# Editing a minibinder against a bacterial sigma factor

The binder covers a largely helical surface on a sigma factor from Odoribacter splanchnicus. Aromatic and other hydrophobic side chains fill the middle of this patch, with charged residues around the rim and the target's N-terminal loop at one end.

Target sequence, possibly a single domain of the protein: MSFSSTDEYQKFETLFKQYYSGLVVYASRFTGNTENAEDFVHDLFIHIWEDNRILGTDHIKAYLFRNIQ

Starting minibinder, 92 residues: SSEIEIIESEIESFQETVNSAIESGSLNPKKIKKLYRRLLRLILAVLRFQVKTEEAELSKEEKSVLRPKILKAKNAVESILLALVEAEKENQ

This is the structural model for those sequences.
């Protein structure tokens, strides 16, 4: 799977808009502040894009869970 | 200057970089991957700004100024994405 088509880009945008704010709230519990949580979530979406995959909610939660420090 | 104006300036600069790389014929897989990574950072900056703008307690007038700028920025990064996709296919 890649972001080589308009359809794949639209799925990525939809996923970001749907989950971004909730993921920031969730991540802030371990980062201690909103700015760091936003950076963490931003990096998460970079990894999703670079793997050329659009995955469901469970995969996004798994990425977030694995990157909790 | 405002965050959206910074994003707009970075998109314009990046578009020039992409156009130059395509015209020069200097694209290889490593350069294309680097350009995709830079594009992704801009896409995410635009999307983050869009989400924050819609969630913010901004006046109707402030949102009416920002929304067209956000749309223009989104269209610009999508256009650059399509150009990179086409350039990648042509360098096979």

The binder meets this surface with its second and third helices. All structures and outcomes here are computed, and none has been tested experimentally. Edits always refer to binder residues, and each design is compared with the reference, the best design so far.

## E78D

Does E78D strengthen predicted binding?

Result: No, it gets much weaker. On helix 3, E78 rests against target Y9, near the like-charged target E13. With aspartate, the complex cannot be modelled reliably. The shorter chain may keep the repulsion while losing the reach to Y9.

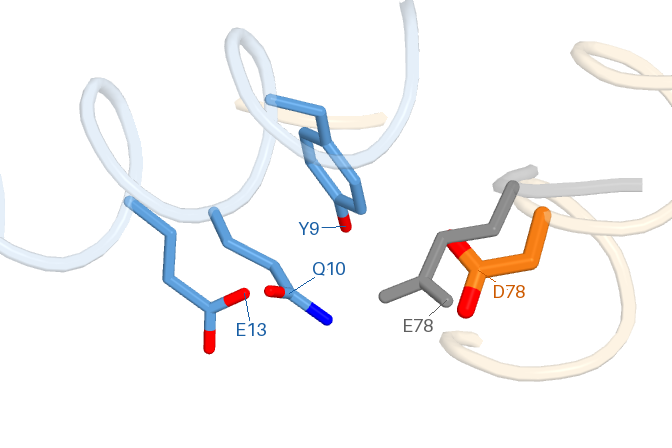
E78D near target Y9, Q10 and E13, with the old side chain gray, the new one orange and target residues blue. These views use one predicted model apiece and draw its polar contacts as dashes; the text counts only contacts that most of the models share.

## V77Y

What happens to predicted binding in the V77Y variant?

Result: It likely stays put. V77, on helix 3, only grazes target Y9. Tyrosine leans against that ring and hydrogen-bonds to the residue, but binder E78 loses its own contact there, so the gain and loss may cancel.

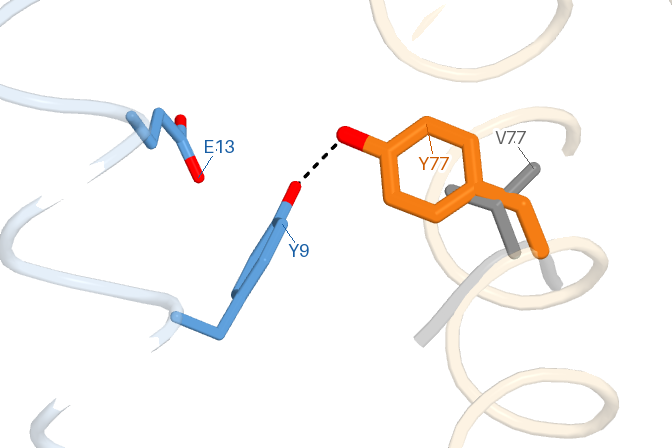
V77Y beside target Y9 and E13.

## A45Y + L47M + L81M

Up, down or flat: how does A45Y + L47M + L81M affect predicted binding?

Result: Flat. On helix 2, Y45 merely brushes target H42, as alanine does, while M47 keeps leucine's contacts with target E13 and F16 and adds Y9. On helix 3, M81 retains target Y9 but trades W49 for F3. Flexible, nonpolar methionine seems an acceptable stand-in for leucine in this combination.

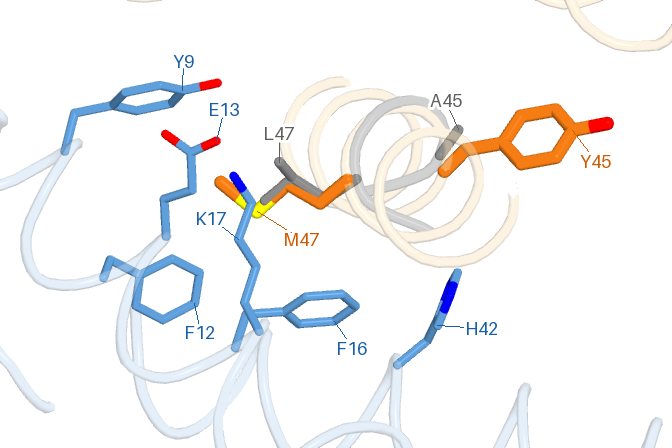
L47M and A45Y with target Y9, F12, E13, F16, K17 and H42.

## L40F

Is L40F predicted to hurt or help binding?

Result: It hurts. Leucine and phenylalanine at this helix 2 position both touch target F12, I46 and W49, so the contacts alone don't explain the drop. A rigid ring may fit less comfortably among these large side chains.

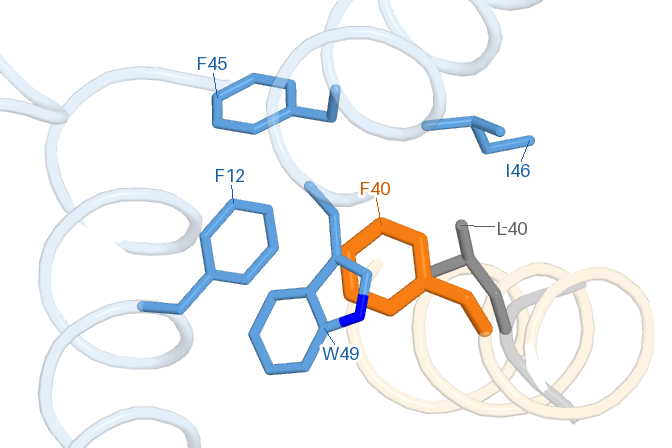
L40F among target F12, F45, I46 and W49.

## R37L + L44Q + R48Q

Does R37L + L44Q + R48Q show higher predicted affinity than the reference?

Result: No, far lower, with no dependable binding mode. All three sit on helix 2. In the reference, R37 forms a salt bridge with target E50, R48 lies against target Y20, and L44 nestles among target F12, F16, H42, F45 and I46. A polar amide in that oily pocket is a plausible problem, but the edits cannot be separated here.

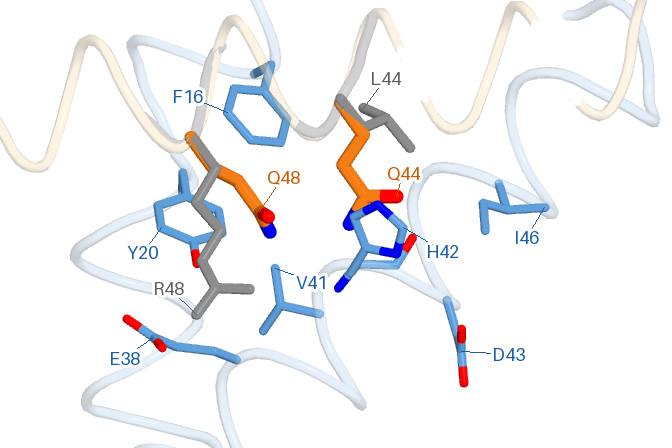
L44Q and R48Q overlaid on the reference pose, with target F16, Y20, E38, H42 and I46.

## R37M

Does R37M tighten the modelled binding?

Result: No, it stays about the same. Methionine still touches target E50 but cannot form arginine's salt bridge. That charge pair appears dispensable, perhaps because water competes for it at the rim.

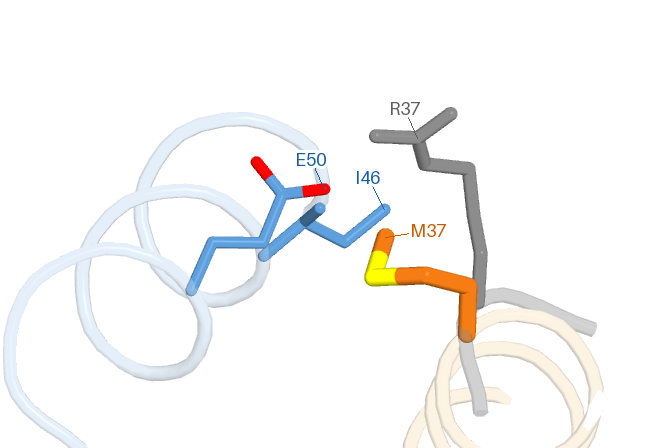
R37M next to target I46 and E50.

## R48N

What is expected to happen to binding with R48N?

Result: It likely falls steeply. Arginine's long chain lies against target Y20, and with asparagine no convincing complex emerges. Length and positive charge both suit an aromatic neighbour, and asparagine offers neither.

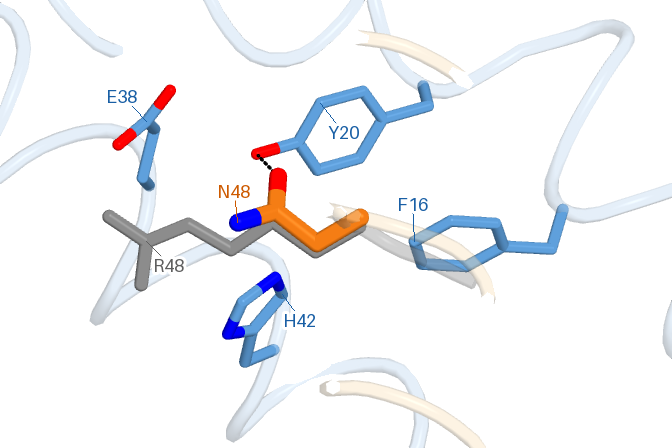
R48N with target F16, Y20, E38 and H42.

## L47Y + R48Y + E55H

Does predicted binding go up, down or stay flat with L47Y + R48Y + E55H?

Result: Sharply down, and the binder's placement becomes uncertain. These helix 2 edits replace L47 against target E13 and F16, R48 against target Y20, and E55, which hydrogen-bonds to target S21. The new rings may crowd the interface, though losing R48 could be enough, given R48N.

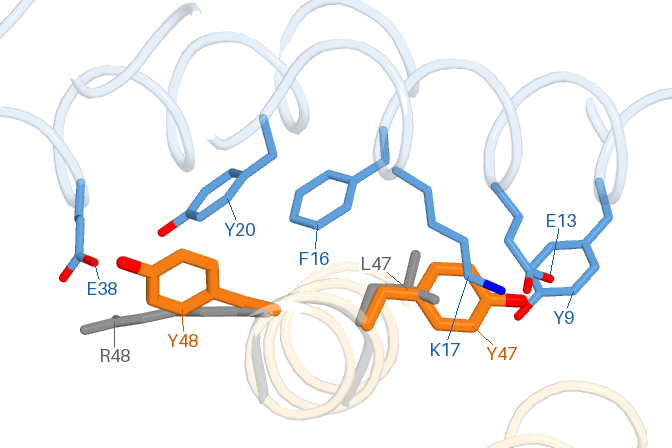
R48Y and L47Y overlaid on the reference pose, with target Y9, E13, F16, K17, Y20 and E38.

## L44F + Q50N + K52E

Should we expect L44F + Q50N + K52E to hurt or help binding?

Result: It hurts badly, leaving no trustworthy model of the complex. Phenylalanine may overfill the pocket around L44. Further along helix 2, asparagine shortens the side chain that hydrogen-bonds to target K17, and K52E turns a salt bridge partner of target E38 into a like charge. Any of these could contribute.

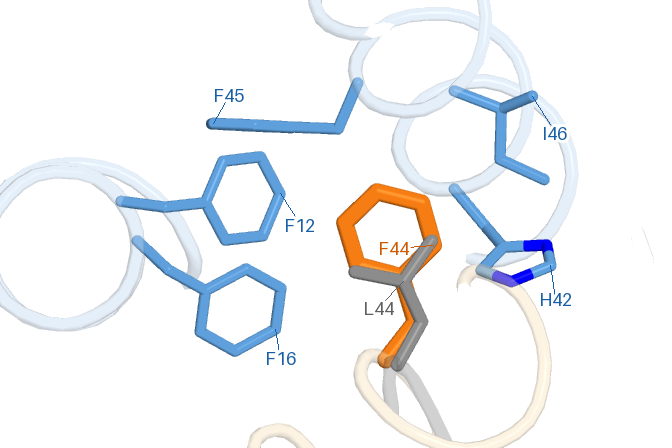
L44F among target F12, F16, H42, F45 and I46.

## L44S

Does L44S have enhanced predicted affinity over the reference?

Result: No, it is diminished. Serine keeps target F16 and H42 but loses F12, F45 and I46, and binder K52 no longer pairs with target E38. Binder I43 picks up target F12 and binder V85 picks up target S5, which apparently cannot make up for an underfilled hydrophobic pocket.

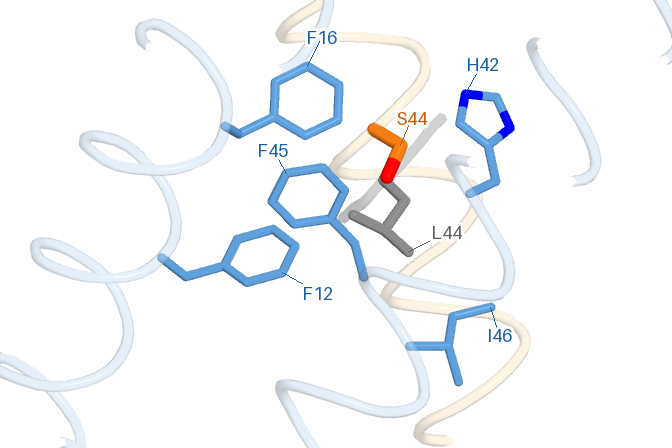
L44S with target F12, F16, H42, F45 and I46.

## V85S

Is V85S predicted to strengthen binding?

Result: Yes, and this design becomes the reference. V85, late in helix 3, touches target S4 in the N-terminal loop. Serine makes no persistent contact, and binder L44 also loses target F45. These losses leave the improvement unexplained.

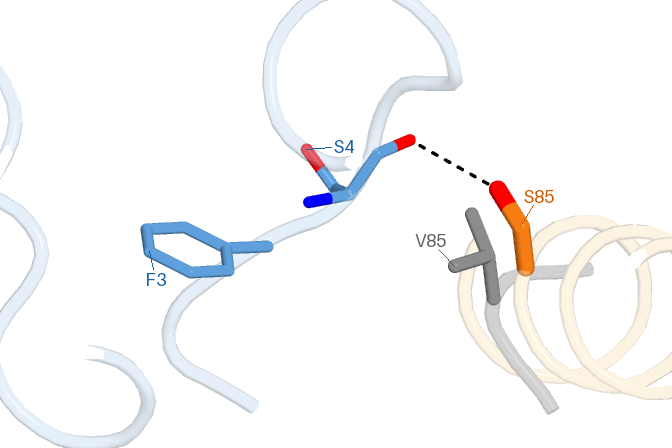
V85S near target F3 and S4.

## Y36Q + L40I + E78K

Where does predicted binding go with Y36Q + L40I + E78K?

Result: It likely goes up, and all three edits are carried forward. On helix 2, Y36 lies against target M1, whereas glutamine only skims M1 and S2. I40 keeps target W49 and touches F12 in place of I46, and binder L44 regains target F45.

K78 keeps the contact with target Y9 while removing a negative charge near target E13. That relief is an appealing explanation, but no design tests it alone.

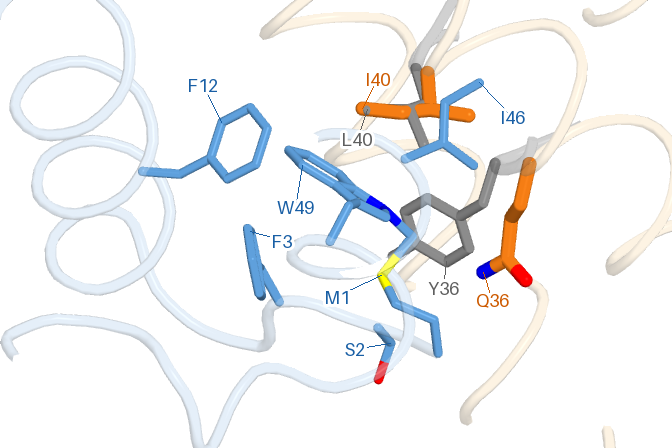
L40I and Y36Q with target M1, S2, F3, F12, I46 and W49.

## L44R

Up, down or flat: what does L44R do to predicted binding?

Result: Far down. The binder no longer settles into a credible position. Arginine would push a long, charged chain into the pocket lined by target F12, F16, F45 and I46, where shedding its water is probably costly.

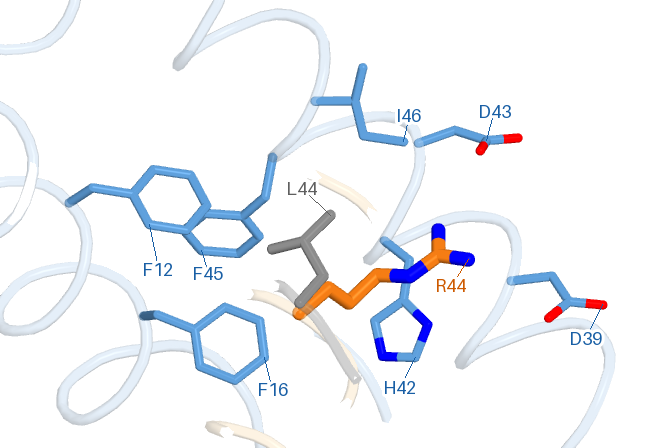
L44R with target F12, F16, D39, H42, D43, F45 and I46.

## L35I + L81I + S85V

Does L35I + L81I + S85V hurt or help modelled binding?

Result: It helps, giving a new reference with valine back at position 85. Target F3 now meets I35 on helix 2, where leucine makes no lasting contact, and V85, where serine only grazes it. Binder I32 and Q36 join in, with Q36 also hydrogen-bonding to the backbone of target S2. I81 keeps target Y9 and exchanges W49 for T6.

The binder gives up the R37 salt bridge, R41's contact with target I46 and L44's with target F45. Enclosing F3 in nonpolar side chains plausibly outweighs these losses, though no single edit can be credited.

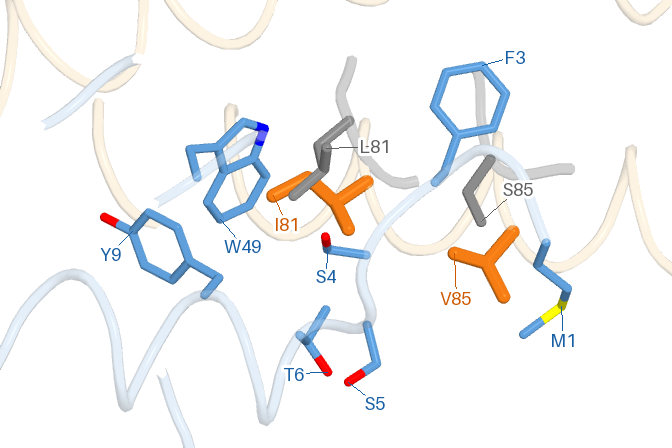
L81I and S85V with target M1, F3, S4, S5, T6, Y9 and W49.

## Q50S + A56S + K74I

Does Q50S + A56S + K74I improve on the reference's predicted affinity?

Result: No, it is comparable. S50 retains little of glutamine's contact with target K17, and loop position 56 stays off the interface. On helix 3, I74 touches target Y9, giving up both lysine's salt bridge with target E13 and its repulsion from K17.

Binder Q36, I43 and K78 gain contacts with target W49, F3 and Q10, respectively, while I32, I35 and Q36 loosen their hold on the target's loop. The trades seem to balance.

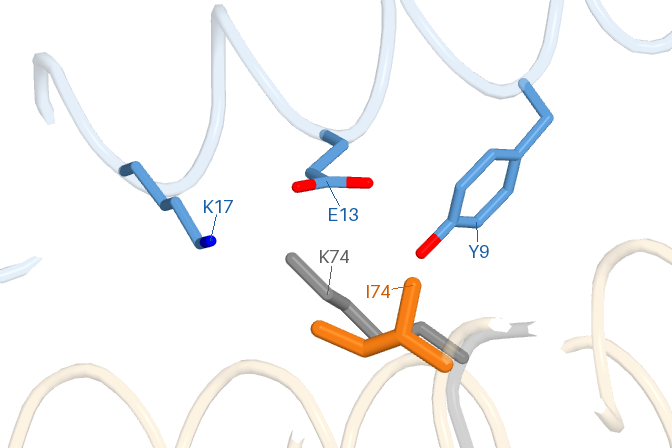
K74I near target Y9, E13 and K17.

## I35Y + I43L + E88D

Does I35Y + I43L + E88D strengthen computed binding?

Result: No, it gets much weaker. On helix 2, L43 matches isoleucine's contacts with target Y9, F12 and W49, but Y35 loses target F3. On helix 3, E88 lies along target M1, S2 and F3, hydrogen-bonding to S2 and the loop's backbone, while the shorter aspartate hardly reaches M1.

Binder I32 and Q36 also let go of the loop. Its release probably drives the drop, even though R37 regains target E50 and L44 regains target F45.

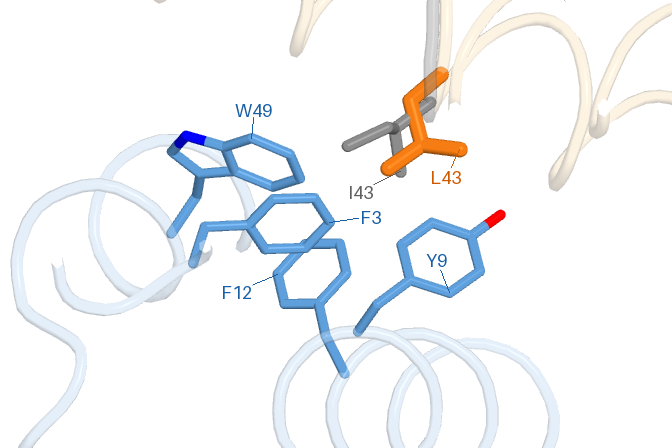
I43L with target F3, Y9, F12 and W49.

## The final design

The best design overall carries L35I + Y36Q + L40I + E78K + L81I. It is predicted to bind far better than the start, with a confidently modelled interface.

Final sequence: SSEIEIIESEIESFQETVNSAIESGSLNPKKIKKIQRRLIRLILAVLRFQVKTEEAELSKEEKSVLRPKILKAKNAVKSIILALVEAEKENQ

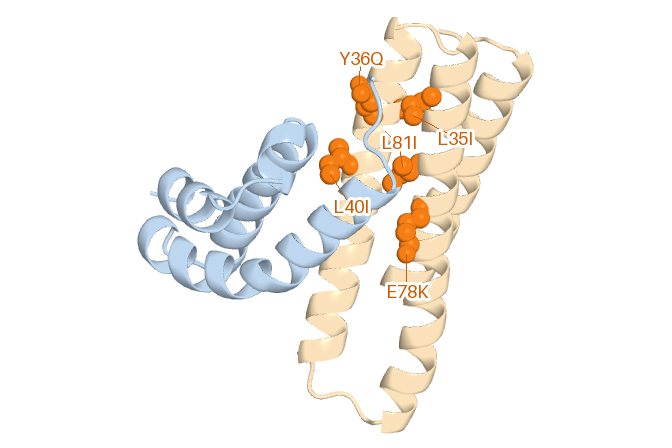
The final complex, with the target pale blue, the binder pale orange and side chains that differ from the start as orange spheres.

## What this target wants

The predictions favor an aliphatic ridge on binder helix 2, with I40, I43, L44 and L47 covering the patch formed by target Y9, F12, F16, I46 and W49. Position 44 does best as leucine, and position 48 as arginine, which in the final model touches target Y20 and pairs with E38.

They also favor holding the target's N-terminal loop, with binder I32, I35, L84 and V85 around F3, and Q36 and E88 long enough to hydrogen-bond to the backbone. Binder I81 and K78 cover target Y9. At the rim, binder K52 pairs with target E38 and E55 hydrogen-bonds to target S21, though neither is tested alone, while the charge at binder position 37 looks optional.

On these predictions, avoid small or charged residues at binder position 44, phenylalanine at 40, asparagine at 48, aspartate at 78, and combinations that release the target's loop.